Substitutions in a minibinder against SigW

The target was the ECF RNA polymerase sigma factor SigW from Blautia.

Target sequence: MSEKKILKNIRSGQQESVEILIKKYYRDIYTYCFCRVEDRQAAQDLTQEVFLRFLQNLDSYEHTGKLKNYLYVTAGNLIKDHYRKRKEDVWEDEKIQQTADKLSAGTENISDRLTLQEIIRGLPELERELILLRYYQNLHLSEIARIVSMPVSTVRYRLKQAEISIKNKWEE

Starting binder sequence: GESSEERALRILKEIRRERFMAEIEGGRFSVLEDMARRYGLPSPEEAARSYLRGLDAPDVEEVVELVAKLRAAQ

Predicted complex (target, then binder):
């Protein structure tokens, strides 16, 4: 069923199409959220909020492109809010985290190489987002540019820089 | 009737229950152990109860008993 048909049905009161919408996009949105926050509970909460937020704003939503791209924009905004709240919590919990880090430091460090996942995690936030959208979600550069609100040329440049950074870290 | 938002919340809660069931049936209880520690609950079984009640699951006690049985079998 096309996105246009799904949205038309929901707007006309056909509630079964809500389920079709959610089941169609749930895995993609959840995977994106999980890769960004690396916490299953938070990723599930964020995913739930993405869909609820969309339905709350359905009347004002103008379908001019892929619905999934709008959902990614919504997810990106909610993830930023999640990190803002997490910063507030970290200020309160720094003592506990320092103790945990010190306790684990007594084990061996056998491998000098970072995994690909660790390398991607270490990228600046924008570059990490671009890598996830391009290679994990398989979006075209023009779609990514819309999601992150940047010119395609800027996305292409920043993505290439991220790729070089990953390659350099991987080969170390 | 049920609004689109109410229906969406119910469907999302069902999906979360399904993913939870897949975790425990696959023998993965680390999420429950982490939840119990995070929320100061006395056991993974109590974490499961609290989580499933938050999802309005119809089978809370049945699933909690299953968690207990599967954990005991490890």
């Amino acid at each position: 069923m096309s996105e246009k048909k799904i949205l038309k049905n929901i707007r006309s009161g056909q509630q079964e199409s809500v389920e079709i919408l959610i089941k169609k996009y749930y895995r993609d949105i959840y995977t994106y959220c999980f890769c960004r926050v690396e916490d299953r509970q938070a990723a599930q909460d964020l995913t739930q909020e993405v869909f609820l937020r969309f339905l709350q704003n359905l009347d004002s939503y103008e379908h001019t492109g892929k619905l999934k791209n709008y959902l990614y924009v919504t997810a990106g905004n909610l993830i930023k809010d999640h990190y803002r709240k997490r910063k507030e919590d970290v200020w309160e919990d720094e003592k506990i985290q320092q103790t945990a880090d010190k306790l684990s430091a007594g084990t061996e460090n056998i491998s000098d190489r970072l995994t690909l996942q660790e390398i991607i995690r270490g990228l600046p936030e924008l570059e990490r987002e671009l890598i996830l959208l391009r290679y994990y979600q398989n979006l075209h550069l023009s779609e990514i540019a819309r999601i992150v609100s940047m010119p395609v040329s800027t996305v292409r440049y920043r993505l290439k820089q991220a790729e070089i950074s990953i390659k350099n870290k991987w080969e170390e | 009737g049920e609004s689109s938002e109410e229906r969406a919340l119910r469907i999302l809660k069902e999906i979360r229950r399904e993913r939870f069931m897949a975790e425990i049936e696959g023998g993965r209880f680390s999420v429950l152990e982490d939840m119990a520690r995070r929320y100061g609950l006395p056991s993974p079984e109590e974490a499961a109860r609290s989580y499933l009640r938050g999802l309005d699951a119809p089978d809370v006690e049945e699933v909690v008993e299953l968690v207990a049985k599967l954990r005991a079998a490890q």

All structures, and all gains or losses in binding, were computed rather than measured.

The first variant changed binder arginine 7 to leucine and alanine 8 to tyrosine, and scored below the parent sequence, meaning the best design so far. Both positions lay in the first helix, where Arg7 had hydrogen-bonded to the backbone of target Gln15 and Ala8 had grazed target Val18, Ile22, Leu52 and Leu55. Tyrosine may have been too large for that space, but no reliable pose emerged to check this.

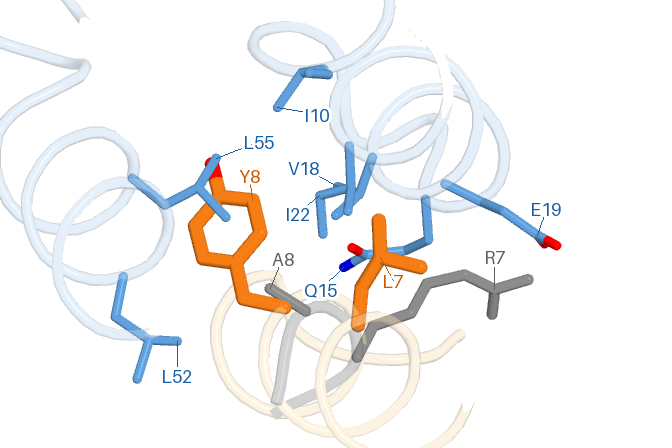
Binder arginine 7 to leucine and alanine 8 to tyrosine near target Gln15, Val18 and Leu55, with old side chains gray, new ones orange and target residues blue. Only one of the repeated predictions is pictured each time, with dashes for its possible hydrogen bonds; some don't hold up in repeat predictions, and the text doesn't count them.

Changing isoleucine 11 to glutamine and tyrosine 51 to isoleucine weakened the modelled interaction. Ile11 had rested against target Val18, Glu19 and Ile22, while Tyr51, in the third helix, had met target Gln41 and hydrogen-bonded to Gln44. The variant could not be placed with confidence; losing either nonpolar surface or the tyrosine hydroxyl might have mattered.

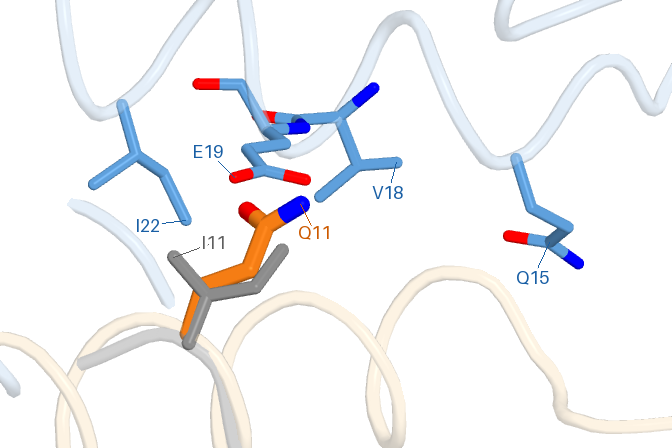
Binder isoleucine 11 to glutamine beside target Val18, Glu19 and Ile22.

With arginine 16 changed to glycine and valine 67 to leucine, the binder scored below the parent sequence. Arg16 had touched target Gln44, formed a salt bridge with Asp45 and hydrogen-bonded to Gln48, whereas Val67, in the fourth helix, had no lasting target contact. The new pose was uncertain, and neither substitution could be blamed individually.

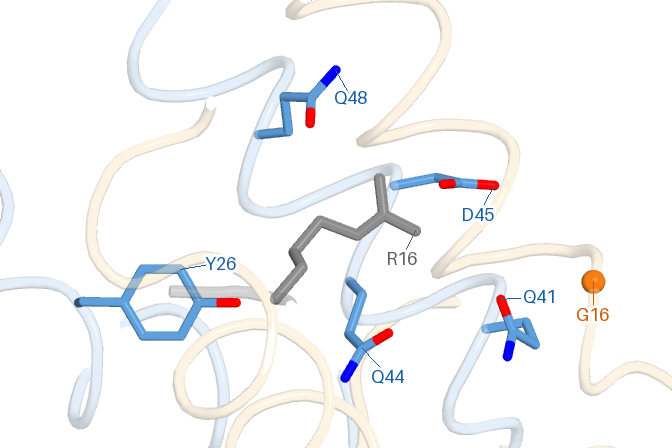
Binder arginine 16 to glycine near target Gln44, Asp45 and Gln48.

The modelled interaction got weaker on changing glutamate 5 to tyrosine and isoleucine 15 to tryptophan. Glu5 had lain against target Gln56, and Ile15 against target Tyr26. The aromatic rings may have been hard to accommodate, although there was no dependable structure to show it.

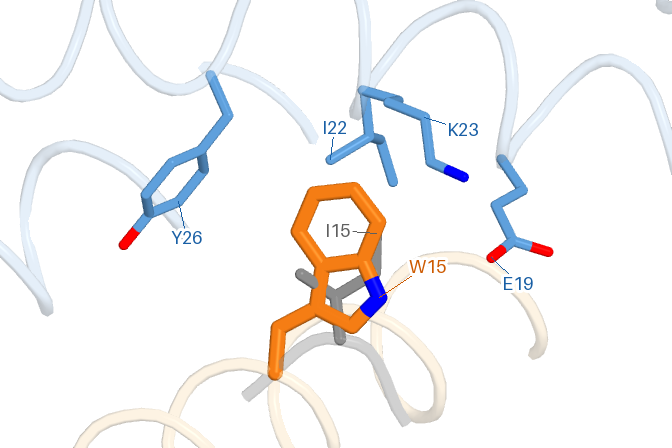
Binder isoleucine 15 to tryptophan beside target Ile22, Lys23 and Tyr26.

A single substitution, serine 4 to leucine, strengthened the modelled interaction and was carried forward. Near the start of the first helix, serine had hydrogen-bonded to target Gln15. Leucine instead nestled among target Ile10, Gln15, Val18 and Leu55, suggesting that covering this mostly hydrophobic patch was worth more than polar bonds that water could also supply. Elsewhere, binder Arg7 exchanged its bond to the backbone of target Gln15 for one to the side chain, binder Ile15 reached target Lys23, and binder Arg16 gained a hydrogen bond to target Gln44.

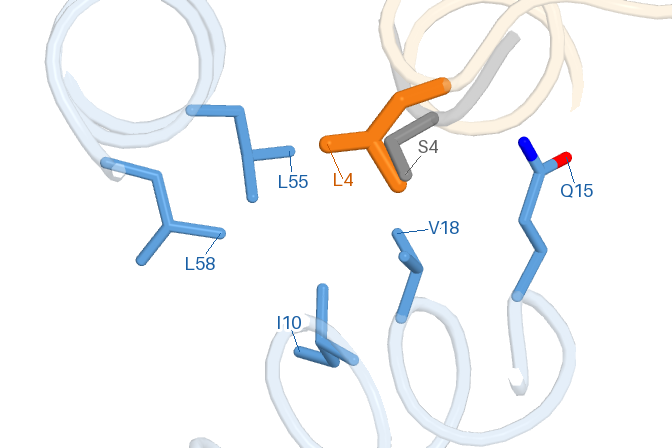
Binder serine 4 to leucine among target Ile10, Gln15, Val18 and Leu55.

Serine 3 to valine scored below this new parent sequence. In the loop before the first helix, Ser3 had only brushed target Gln15, and valine made no persistent contact. The contacts did not explain the decline.

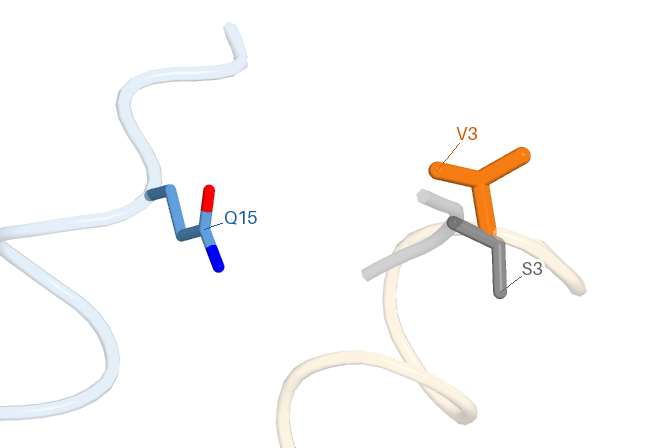
Binder serine 3 to valine near target Gln15.

Combining arginine 7 to lysine with leucine 9 to phenylalanine made the modelled interaction much weaker. Arg7 had hydrogen-bonded to target Gln15, and Leu9 had fitted against target Gln48 and Leu52. Lysine keeps the charge but has fewer hydrogen-bond donors, while phenylalanine stays hydrophobic but is bulkier. Either difference could have mattered, as the pose was unresolved.

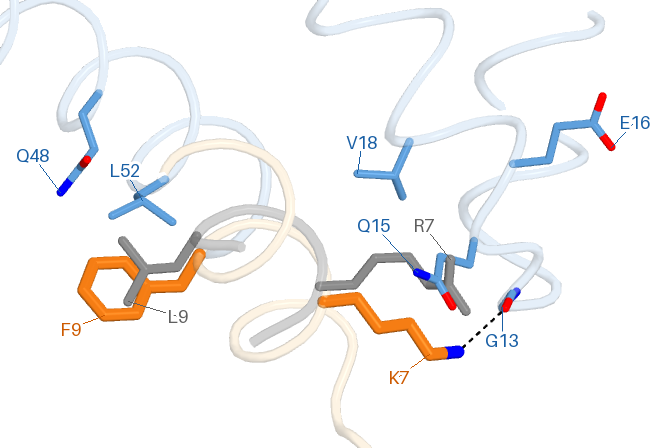
Binder arginine 7 to lysine and leucine 9 to phenylalanine near target Gln15, Gln48 and Leu52.

A variant carrying leucine 12 to tyrosine and valine 31 to proline scored far below the parent sequence. Leu12 had been surrounded by target Ile22, Tyr26, Gln48, Phe51 and Leu52, and Val31, in the second helix, had touched target Arg40. No convincing pose was found. Tyrosine might have crowded the leucine's pocket, and proline, which lacks a backbone amide hydrogen, might have disturbed its helix.

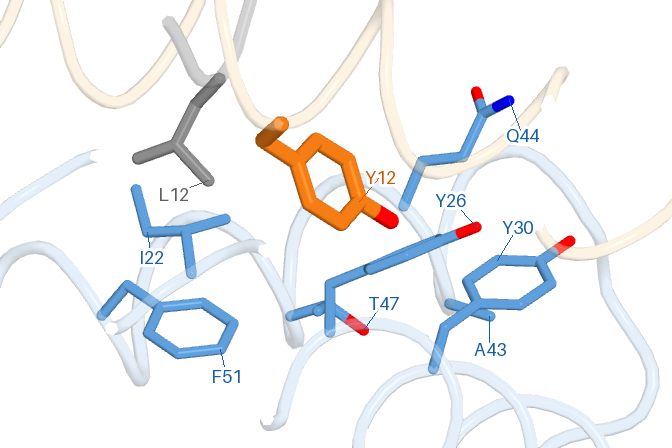
Binder leucine 12 to tyrosine near target Ile22, Tyr26, Thr47 and Phe51.

Changing leucine 4 to proline along with leucine 12 to tyrosine sharply weakened the modelled interaction. The two leucines had covered hydrophobic surfaces around target Val18 and Phe51, respectively. Both contacts were plausibly disrupted, though the binder's position could not be established.

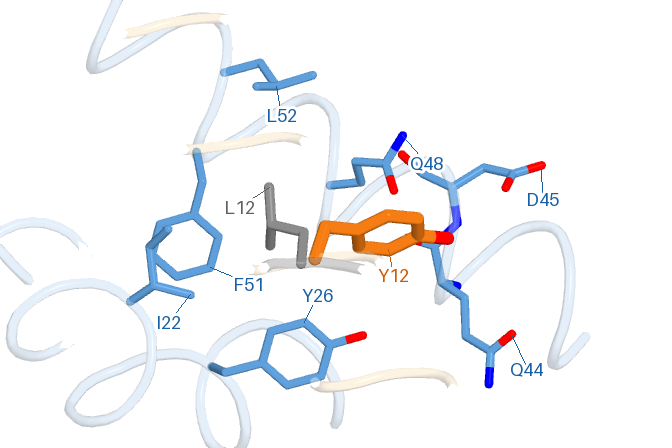
Binder leucine 12 to tyrosine among target Tyr26, Gln48, Phe51 and Leu52.

On its own, glutamate 23 to glutamine scored below the parent sequence. Late in the first helix, Glu23 had formed a salt bridge with target Arg40. Glutamine has nearly the same shape without the charge, so the result pointed to a useful electrostatic attraction, even though the variant's pose was unreliable.

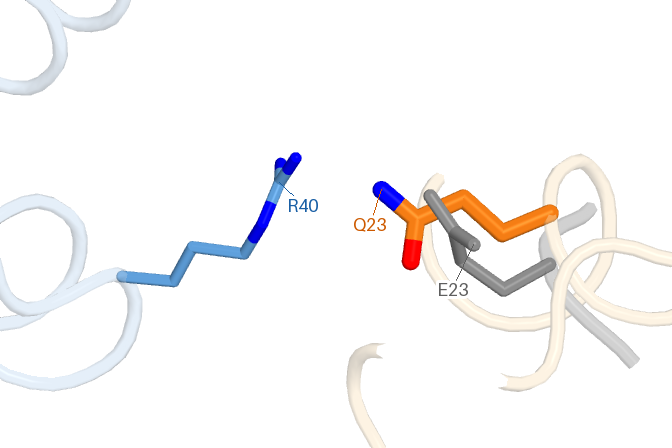
Binder glutamate 23 to glutamine beside target Arg40.

When arginine 16 was changed to glycine and glycine 54 to serine, the modelled interaction got much stronger, and both substitutions entered the parent sequence. Arginine's salt bridge to target Asp45 and hydrogen bonds to Gln44 and Gln48 disappeared, leaving glycine just skimming target Tyr26 and Gln44. Position 54, in the third helix, had no stable target contact before or after. Binder Leu12 gained a backbone hydrogen bond to target Gln44, binder Arg38 settled against target Asp39, and binder Arg19 came near the similarly charged target Arg27. Meanwhile, binder Arg7 lost its hydrogen bond to target Gln15, and binder Ile11 and Leu12 lost contact with target Val18 and Leu52, respectively.

Removing the long arginine may have let the helix reseat, or serine may have steadied the third helix better than flexible glycine. Because Gly16 had also appeared in a lower-scoring variant, with a different partner and parent sequence, it could not take the credit alone.

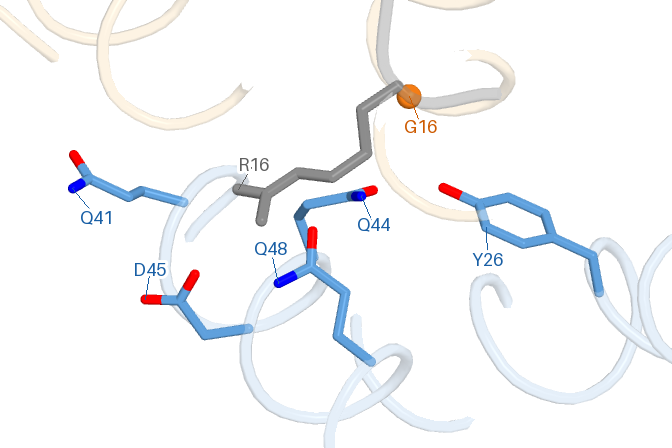
Binder arginine 16 to glycine near target Tyr26, Gln44 and Asp45.

Glutamate 5 to arginine, paired with leucine 12 to tyrosine, scored far below the updated parent sequence. Glu5 had still touched target Gln56, and Leu12 had sat among target Ile22, Tyr26, Gln48 and Phe51. Crowding by tyrosine was again plausible, but the pose was doubtful and the charge reversal might also have contributed.

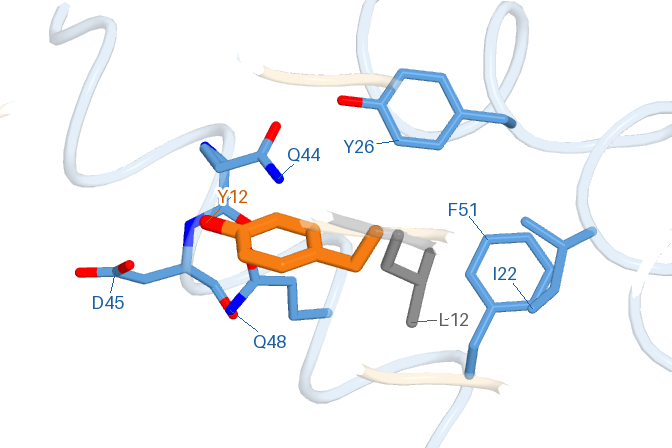
Binder leucine 12 to tyrosine near target Ile22, Gln44, Gln48 and Phe51.

Alanine 8 to leucine left the modelled interaction far weaker. The alanine methyl group had lightly contacted target Val18, Ile22, Leu52 and Leu55. Such neighbors suit leucine chemically, yet the variant had no well-defined pose. The likely problem was size: a light contact does not guarantee room for a larger side chain.

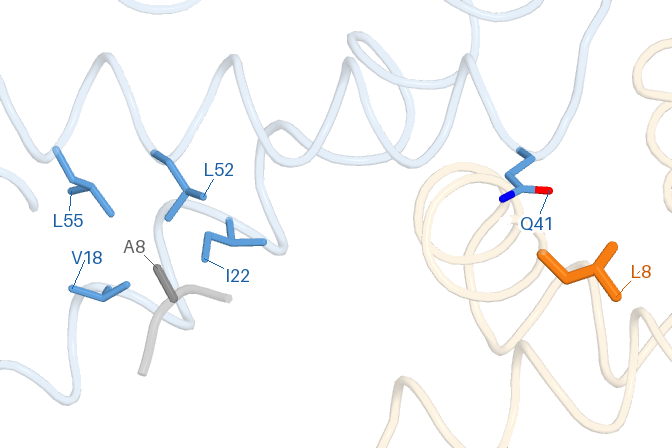
Binder alanine 8 to leucine among target Val18, Ile22, Leu52 and Leu55.

With isoleucine 11 changed to glutamate and leucine 12 to tyrosine, the binder scored far below the parent sequence. Ile11 had lain against target Glu19 and Ile22, so glutamate may have added charge repulsion to a poor tyrosine fit near target Phe51. No trustworthy pose was available to separate these effects.

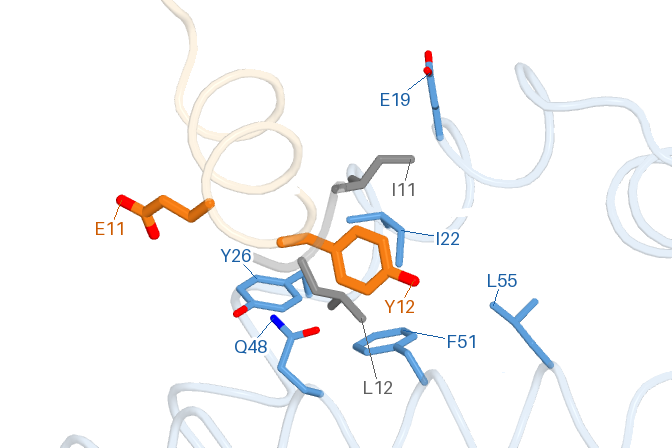
Binder isoleucine 11 to glutamate and leucine 12 to tyrosine near target Glu19, Ile22 and Phe51.

Together, arginine 7 to leucine and glutamate 23 to lysine greatly weakened the modelled interaction. Leu7 kept contact with target Gln15 and added Val18, while binder Leu4 lost contact with target Gln15. Lys23 put a positive charge beside target Arg40, where the salt bridge had been. Repulsion there would agree with the earlier glutamine result, although Leu7 may have shared responsibility.

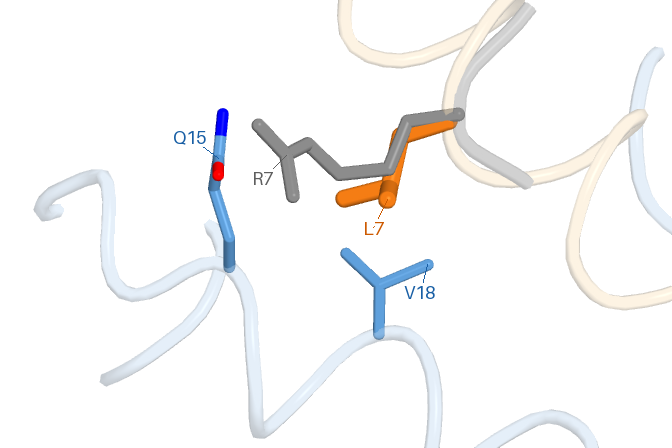
Binder arginine 7 to leucine beside target Gln15 and Val18.

The variant combining isoleucine 11 to lysine with arginine 19 to leucine scored above the parent sequence and was kept. Lys11 preserved the contacts with target Glu19 and Ile22, probably through its long hydrocarbon stem. Leu19 stayed against target Tyr26, as arginine had, but without a positive charge near target Arg27. Binder Arg7 also gained a salt bridge to target Glu19, and binder Ile15 made contact with target Lys23. Better charge matching was a reasonable explanation, though neither substitution was tested alone.

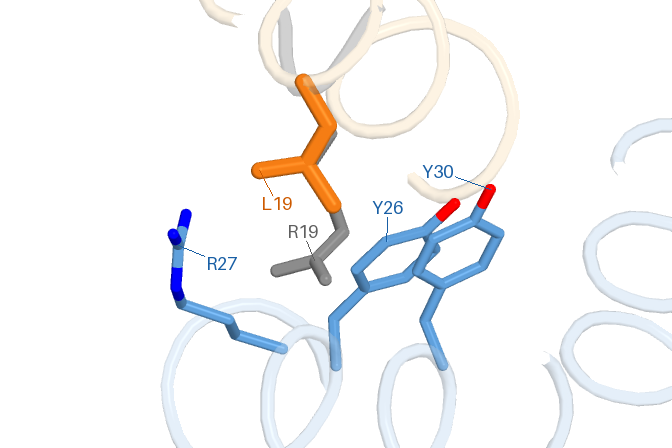
Binder arginine 19 to leucine near target Tyr26, Arg27 and Tyr30.

This variant was the best overall and scored far above the starting binder, from which it differed by Leu4, Lys11, Gly16, Leu19 and Ser54.

Final binder sequence: GESLEERALRKLKEIGRELFMAEIEGGRFSVLEDMARRYGLPSPEEAARSYLRSLDAPDVEEVVELVAKLRAAQ

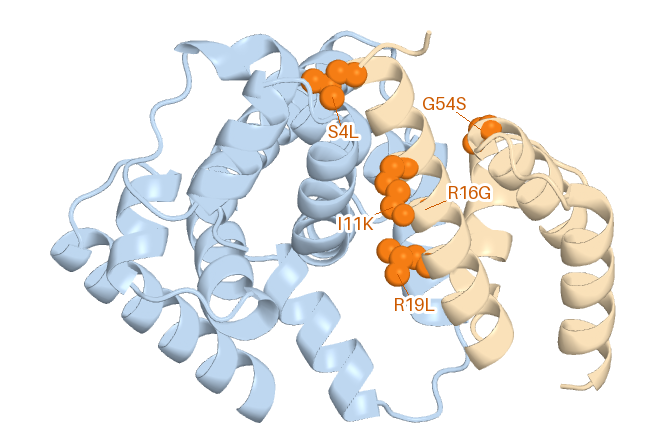
The final complex, with the target pale blue, the binder pale orange and side chains that differ from the start as orange spheres.

Against SigW, the predictions favored a first helix with a closely fitted hydrophobic face: Leu4 at target Ile10 and Val18, a small alanine at position 8, Leu12 among target Ile22, Tyr26 and Phe51, and Ile15 and Leu19 along target Tyr26. They also favored a negative charge at binder position 23, opposite target Arg40. In the final model, binder Arg7, Asp34 and Arg38 paired with target Glu19, Lys102 and Asp39, respectively, while binder Val31, Tyr39 and Tyr51 covered the region around target Arg40 and Gln41, although none of these was varied alone. Lys11, Gly16, Leu19 and Ser54 were favored as members of pairs.

The predictions argued against enlarging binder position 8, neutralizing or reversing the charge at 23, and placing valine at 3. Tyrosine at position 12 also appeared best avoided: it was never tested alone, but every variant carrying it scored far below its parent sequence.